Client: The target is a bacterial tRNA/rRNA methyltransferase/putative endonuclease, and the site mixes aromatic and aliphatic side chains with charged ones. How can a binder cover the greasy surface while satisfying the polar groups around it?

The target sequence is: MPFWTYMLHCADRSFYTGHTDDLQTRIAQHEAGATPGYTENRRPLKLVWSQQFGTRMEALEAERQIKGWSRAKKLALIREDWKLISMLARSNKEK

The starting minibinder, 79 residues long, is: QEEPSAMRFVLALFGPEPPGRGVRPIDAIARMTNEQARAFLELAGERWERAGGRESASEIARRVLREDPRYREFYLANQ

The predicted pose of the binder on its target:
Amino acid sequence: MPFWTYMLHCADRSFYTGHTDDLQTRIAQHEAGATPGYTENRRPLKLVWSQQFGTRMEALEAERQIKGWSRAKKLALIREDWKLISMLARSNKEK
Amino acid sequence: QEEPSAMRFVLALFGPEPPGRGVRPIDAIARMTNEQARAFLELAGERWERAGGRESASEIARRVLREDPRYREFYLANQ
Repeated sequence: MPFWTYMLHCADRSFYTGHTDDLQTRIAQHEAGATPGYTENRRPLKLVWSQQFGTRMEALEAERQIKGWSRAKKLALIREDWKLISMLARSNKEK
Repeated sequence: QEEPSAMRFVLALFGPEPPGRGVRPIDAIARMTNEQARAFLELAGERWERAGGRESASEIARRVLREDPRYREFYLANQ
């Protein structure tokens, strides 16, 4: 059974990171305002990144890791800028 | 998500890890062009998936850097 980690770009230009076992349903719930919390008052939302994992624990750990990343590192991930992600990780500018 | 194994490898590589001996993979990757880094991560990620949990992402990355002529210069430059 696949699990997903995902990142949404919110209307206030912030990012939301979550995980799920059903990506399409979860995104639809966020857009409909059916997910109380961070995204509810920050719609419209845009899915800007996702990754499939084989286990829930992998997806949860990826969510935890990416939540702690700086804005610059999240943007580099979205752009697949591997050199920049590595440079940012070296400088300890990650959150 | 063109290359799922490369992305999974990246997340594992930048995750928590114990201190290791030798060149840190993030130092070597930072010296590559983005094209070189993508190719390296694809190769190392594929090997990491085949290892099936027997080796960490850092161990795989270090071995590829030491042994592959295409990437050895980045290993030597960071010693």

Consultant: Every structure and binding effect here is computed rather than measured, so read each as a prediction. All mutations are in the binder, and each variant is compared with the baseline, the best design up to that point.

Client: What happens with alanine 30 to tryptophan and methionine 32 to tyrosine?

Consultant: Both original residues make backbone hydrogen bonds to target Lys83, and Ala30 also rests against target Ser86 and Met87. Predicted affinity falls, so the baseline stays. No reliable bound arrangement emerges, though a tryptophan may simply be too bulky for the space alanine occupies.

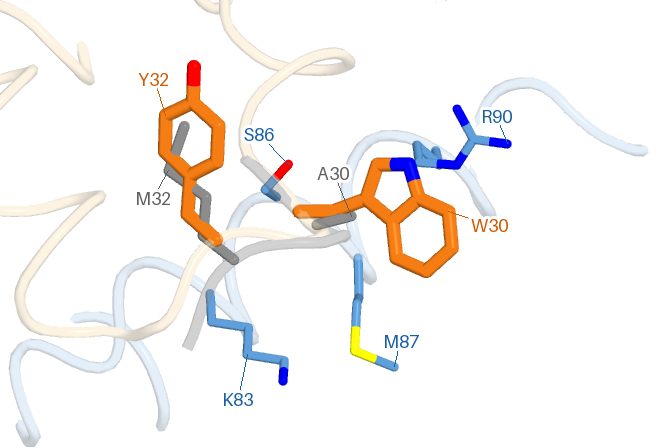
Alanine 30 to tryptophan and methionine 32 to tyrosine, with old side chains gray, new ones orange, and target Lys83, Ser86, Met87 and Arg90 blue. Only one of the repeated predictions is pictured each time, with dashes for its possible hydrogen bonds; only those that persist from model to model count as bonds in the text.

Client: And valine 10 to alanine with glycine 15 to serine?

Consultant: In the first helix, Val10 leans on target Trp82, and the Gly15 backbone hydrogen-bonds to target Gln65. The pair brings a large predicted gain and enters the baseline. Ala10 keeps the Trp82 contact, Ser15 only grazes Gln65, and binder Phe14 now reaches Trp82. A smaller residue 10 may let the helix settle closer, but neither mutation is isolated.

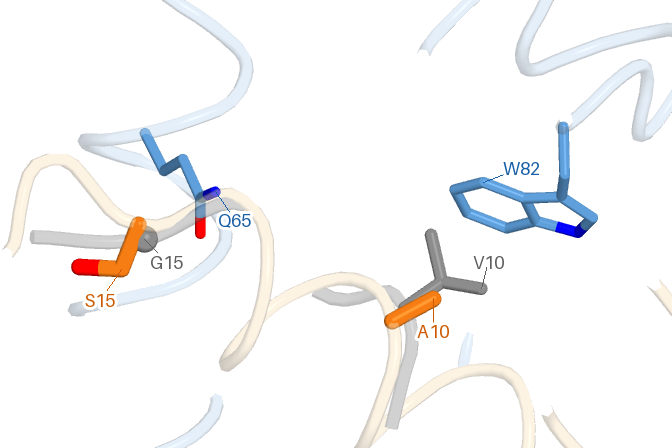
Valine 10 to alanine and glycine 15 to serine, with target Gln65 and Trp82.

Client: What about phenylalanine 14 to threonine with asparagine 34 to tyrosine?

Consultant: Phe14 lies against target Trp82, Ile85, Ser86 and Ala89, while Asn34, in the third helix, touches target Asp81 and hydrogen-bonds to the Trp82 backbone. This variant is predicted to be severely damaging. Its placement is uncertain, but it plausibly sacrifices both a broad nonpolar contact and a polar anchor.

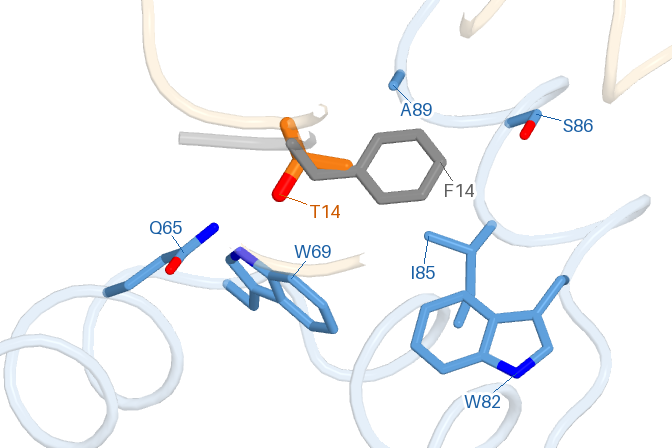
Phenylalanine 14 to threonine, overlaid on the baseline pose near target Trp82, Ile85, Ser86 and Ala89.

Client: How does isoleucine 26 to glutamate fare alone?

Consultant: Ile26, in the second helix, sits against target Ala89 and Arg90. Predicted affinity falls sharply. Glu26 still touches Arg90 but loses Ala89, suggesting that nonpolar coverage matters more here than a charge complementary to the arginine.

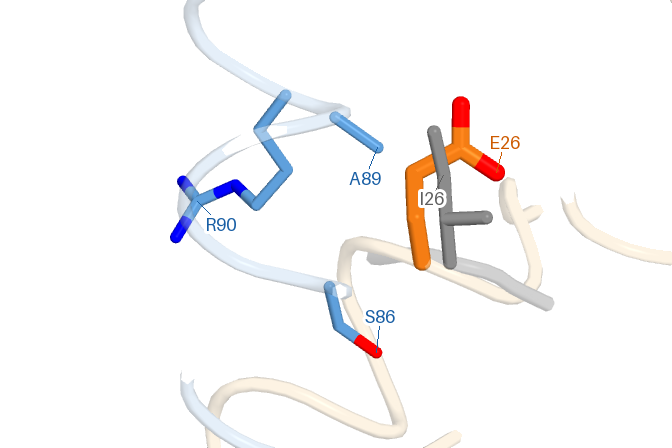
Isoleucine 26 to glutamate, with target Ser86, Ala89 and Arg90.

Client: Take glutamate 3 to phenylalanine with methionine 7 to isoleucine.

Consultant: Glu3 has no lasting target contact, whereas Met7 nestles among target Trp49, Gln51, Leu77, Glu80 and Trp82. The pair is expected to hurt. Phe3 finds no partner, Ile7 keeps only Gln51 and Trp82, and binder Ile26 loses target Ala89. Branched isoleucine probably lacks methionine's flexible reach.

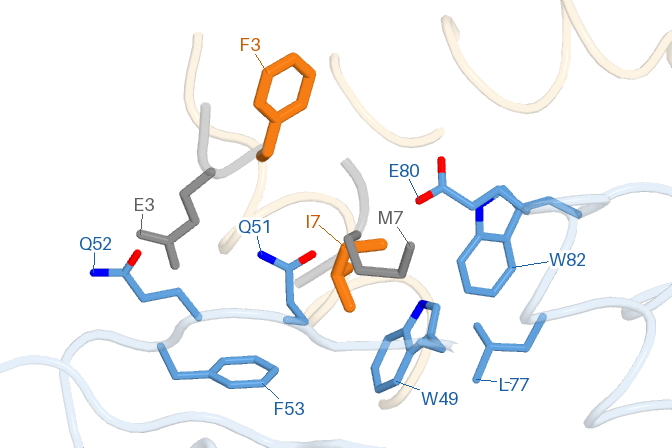
Methionine 7 to isoleucine and glutamate 3 to phenylalanine, with target Trp49, Gln51, Leu77 and Trp82.

Client: What of isoleucine 26 to arginine with asparagine 34 to glycine?

Consultant: Ile26 covers target Ala89 and Arg90, and Asn34 holds the backbone of target Trp82. By the model, this variant is far less likely to bind. It has no dependable pose; Arg26 might repel Arg90, and glycine has no side chain to hydrogen-bond with.

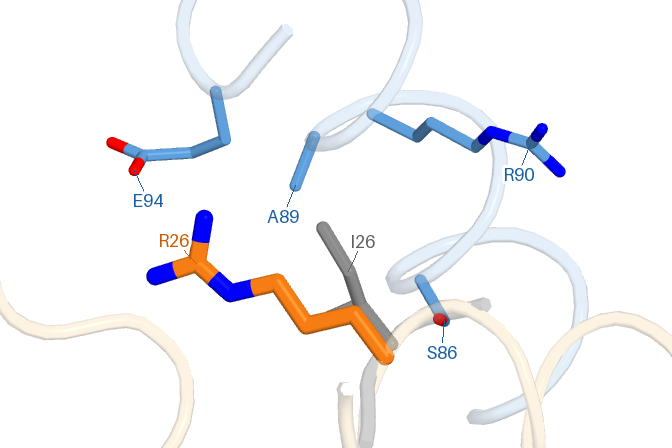
Isoleucine 26 to arginine, with target Ser86, Ala89, Arg90 and Glu94.

Client: And alanine 10 to methionine with isoleucine 29 to threonine?

Consultant: Ala10 meets target Trp82, and Ile29 meets target Ser86. The predicted loss is large, with no trustworthy contacts to inspect. Crowding at Trp82 and reduced packing at Ser86 are both possible causes.

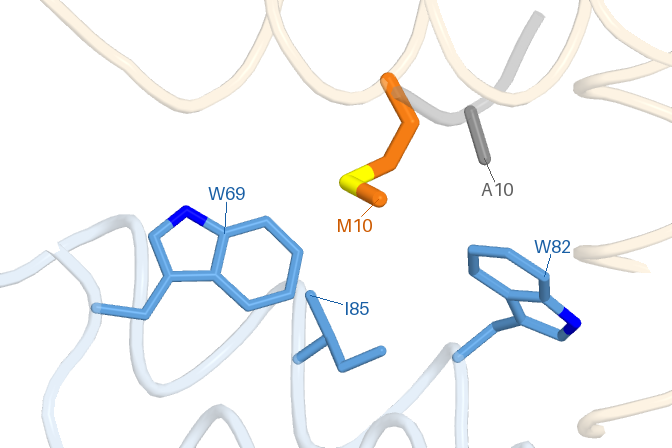
Alanine 10 to methionine, with target Trp69, Trp82 and Ile85.

Client: How about alanine 10 to glutamate with asparagine 34 to leucine?

Consultant: Both original residues engage target Trp82, Ala10 by packing and Asn34 by a hydrogen bond to its backbone. The change is expected to hurt badly. The binding geometry is unresolved, but glutamate could put charge against a nonpolar surface, and leucine cannot replace an amide's hydrogen bonds.

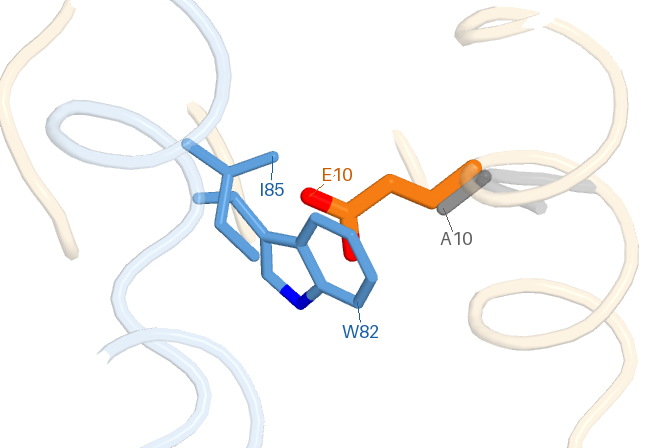
Alanine 10 to glutamate, overlaid on the baseline pose beside target Trp82 and Ile85.

Client: What follows from glutamate 3 to tryptophan with methionine 32 to alanine?

Consultant: Both sit in loops, Glu3 without a steady partner and Met32 bonded through its backbone to target Lys83. Predicted affinity falls steeply, and no convincing pose remains. The contacts do not explain this, since alanine offers the same backbone groups.

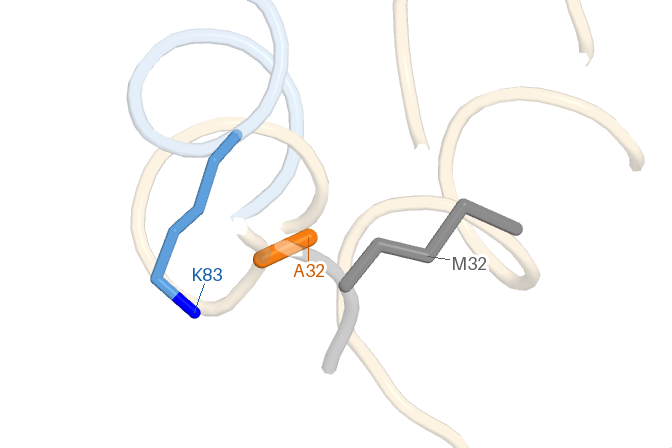
Methionine 32 to alanine, overlaid on the baseline pose beside target Lys83.

Client: Consider alanine 10 to leucine with isoleucine 26 to valine.

Consultant: Ala10 contacts target Trp82, and Ile26 contacts target Ala89 and Arg90. This is predicted to be very damaging. Leu10 reaches target Ile85 as well as Trp82, but binder Phe14 trades target Trp82 and Ser86 for Trp69. Val26 only skims its neighbors, and binder Ala30 loses its hydrogen bond to target Lys83. Extra bulk in one place and too little in another may unseat the helices.

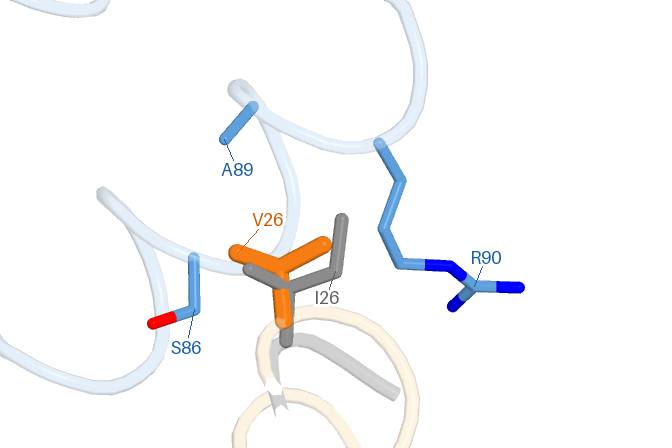
Isoleucine 26 to valine, with target Ser86, Ala89 and Arg90.

Client: And serine 15 to threonine with isoleucine 26 to glutamate?

Consultant: Ser15 brushes target Gln65, while Ile26 lies on target Ala89 and Arg90. There is a large predicted loss and no reliable placement. Glu26 alone already carries a heavy predicted cost, so this says little about threonine.

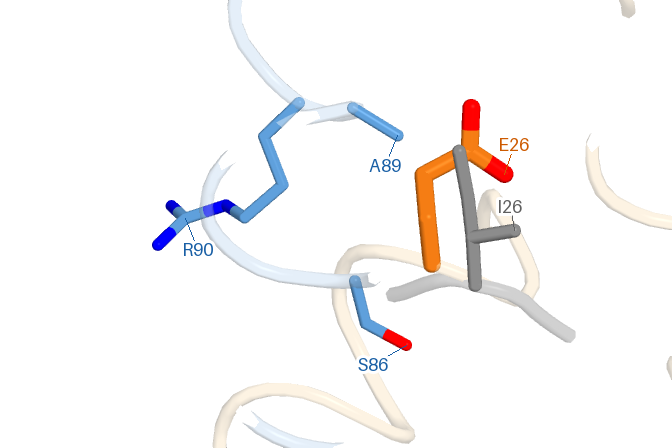
Isoleucine 26 to glutamate, beside target Ser86, Ala89 and Arg90.

Client: What does glutamate 2 to leucine do?

Consultant: Glu2, in the N-terminal loop, makes no persistent target contact. Predicted affinity rises sharply, and Leu2 joins the baseline. It packs against target Trp82 and makes a backbone hydrogen bond to target Gln51, while binder Gln1 engages target Ser50 and Gln51. Binder Leu11 loses a hydrogen bond to target Gln65, but a nonpolar anchor for the loose terminus seems to outweigh that.

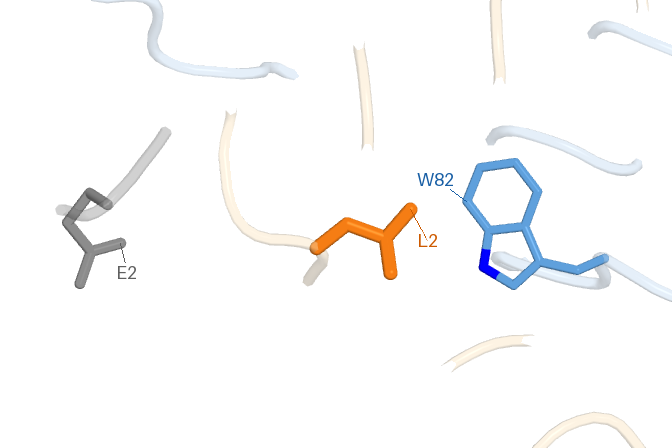
Glutamate 2 to leucine beside target Trp82, with the old binder overlaid on the new pose.

Client: How about alanine 12 to tyrosine with proline 16 to serine?

Consultant: Ala12 scarcely reaches target Gln65, and Pro16, in a loop, has no stable partner. The pair is predicted to be advantageous, and both are carried forward. Tyr12 rests on target Glu61 and binder Ser15 closes onto Gln65, although binder Leu2 loses its hydrogen bond. Ser16 stays unengaged. Either the added packing or a more flexible loop could be responsible.

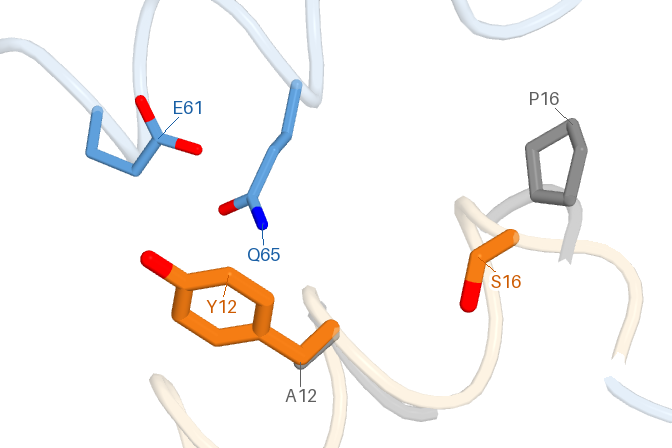
Alanine 12 to tyrosine and proline 16 to serine, with target Glu61 and Gln65.

Client: And tyrosine 12 to alanine with arginine 31 to serine?

Consultant: Tyr12 touches target Glu61, and Arg31 just brushes target Lys83. This is predicted to be tolerated, with about no change, and the baseline stays. Ala12 grazes target Gln65 and Ser31 grazes Lys83. The tyrosine contact therefore looks dispensable, unless the two mutations offset each other.

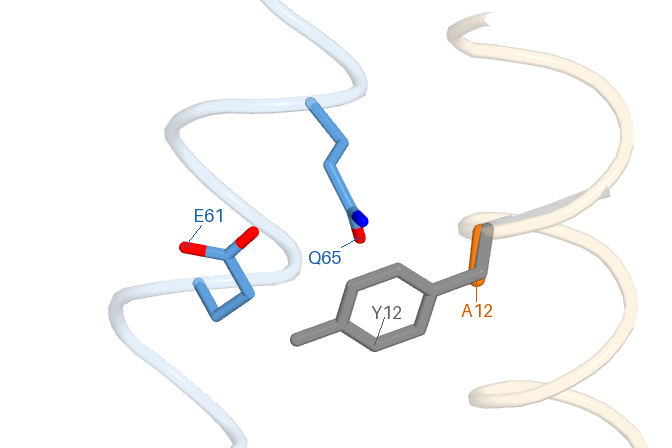
Tyrosine 12 to alanine, with target Glu61 and Gln65.

Client: What about phenylalanine 9 to tyrosine with serine 15 to aspartate?

Consultant: Phe9 has no regular target contact, while Ser15 now sits against target Gln65 and hydrogen-bonds to target Trp69. The variant is much less likely to bind, by the model. Tyr9 stays off the target, Asp15 keeps Gln65 without the Trp69 bond, and binder Ala10 loses target Trp82. A carboxylate may suit this spot less well than a small neutral hydroxyl.

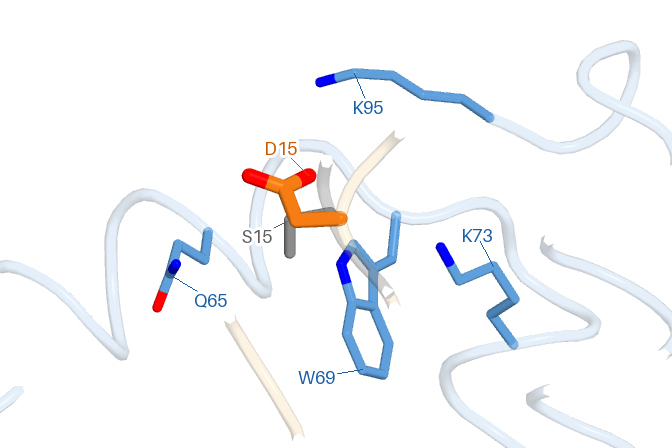
Serine 15 to aspartate, with target Gln65, Trp69, Lys73 and Lys95.

Client: Take isoleucine 29 to glutamate with alanine 30 to arginine.

Consultant: Both original residues press on target Ser86, and Ala30 also contacts target Met87 and Lys83. The result is a large predicted loss. Neither replacement holds a steady target contact, so long charged side chains probably disrupt this closely fitted helix face.

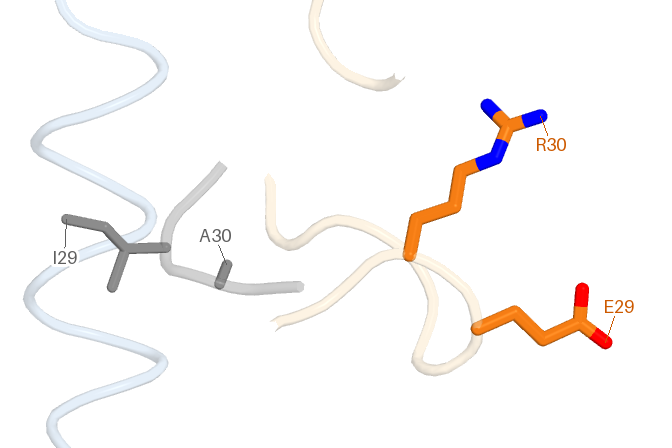
Alanine 30 to arginine and isoleucine 29 to glutamate, with the old binder overlaid on the new pose and no target residue near enough to draw.

Client: And glutamine 1 to aspartate with arginine 24 to leucine?

Consultant: Gln1 hydrogen-bonds to target Ser50, Gln51 and Glu80, while Arg24 sits near the like charge of target Arg90. Together the mutations are expected to hurt. Leu24 removes that pairing but touches nothing steadily. Asp1 retains only a backbone bond to Glu80 and brings two negative charges together, which may outweigh any relief at position 24.

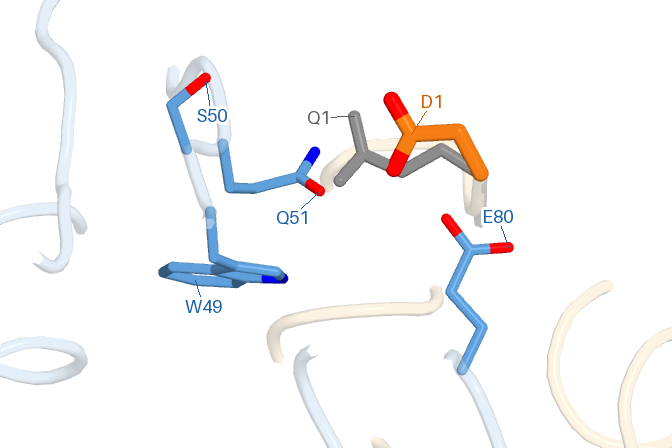
Glutamine 1 to aspartate, with target Trp49, Ser50, Gln51 and Glu80.

Client: What happens with serine 15 to histidine?

Consultant: Ser15 contacts target Gln65 and hydrogen-bonds to target Trp69. Predicted affinity falls. His15 keeps Gln65 but lacks the hydrogen bond, and binder Phe14 also loses Trp69. The ring is probably too large to reproduce serine's geometry.

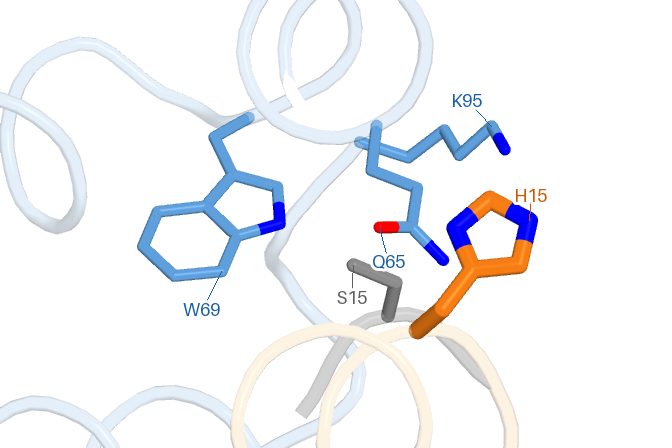
Serine 15 to histidine, with target Gln65, Trp69 and Lys95.

Client: Which design comes out best overall?

Consultant: It is the baseline carrying glutamate 2 to leucine, valine 10 to alanine, alanine 12 to tyrosine, glycine 15 to serine and proline 16 to serine. It shows a large predicted gain over the start, with a confidently modeled interface.

Its sequence is: QLEPSAMRFALYLFSSEPPGRGVRPIDAIARMTNEQARAFLELAGERWERAGGRESASEIARRVLREDPRYREFYLANQ

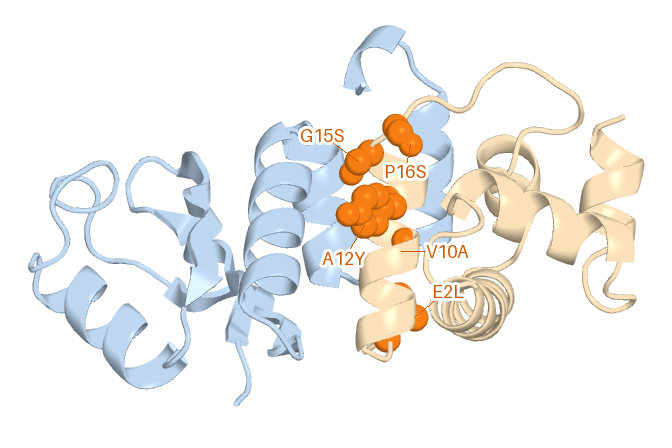
The whole final complex, with the target pale blue, the binder pale orange, and side chains that differ from the start as orange spheres.

Client: So what does this target want from a binder?

Consultant: The predictions favor nonpolar coverage of target Trp82, supplied by binder Leu2, Met7, Ala10, Phe14 and Leu41, with binder Leu11 covering target Ile66 and Trp69. Leucine at position 2 has direct support. Paired mutations suggest a long flexible side chain at 7, a small one at 10 and an aromatic ring at 14.

On the binder's second helix, they favor isoleucine at 26 against target Ala89 and Arg90 and, less certainly, isoleucine at 29 and alanine at 30. Neutral polar groups appear to suit the hydrogen-bonding positions: binder Gln1, Ser15 and Asn34. Binder Arg8 and Asp27 form modeled salt bridges to target Glu58 and Arg90, respectively, though no variant tests them.

The predictions argue against glutamate at binder position 26 and histidine at 15. With the caution due to paired mutations, they also discourage bulk or charge at 10 and 30, acids at 1, 15 and 29, and loss of the amide at 34.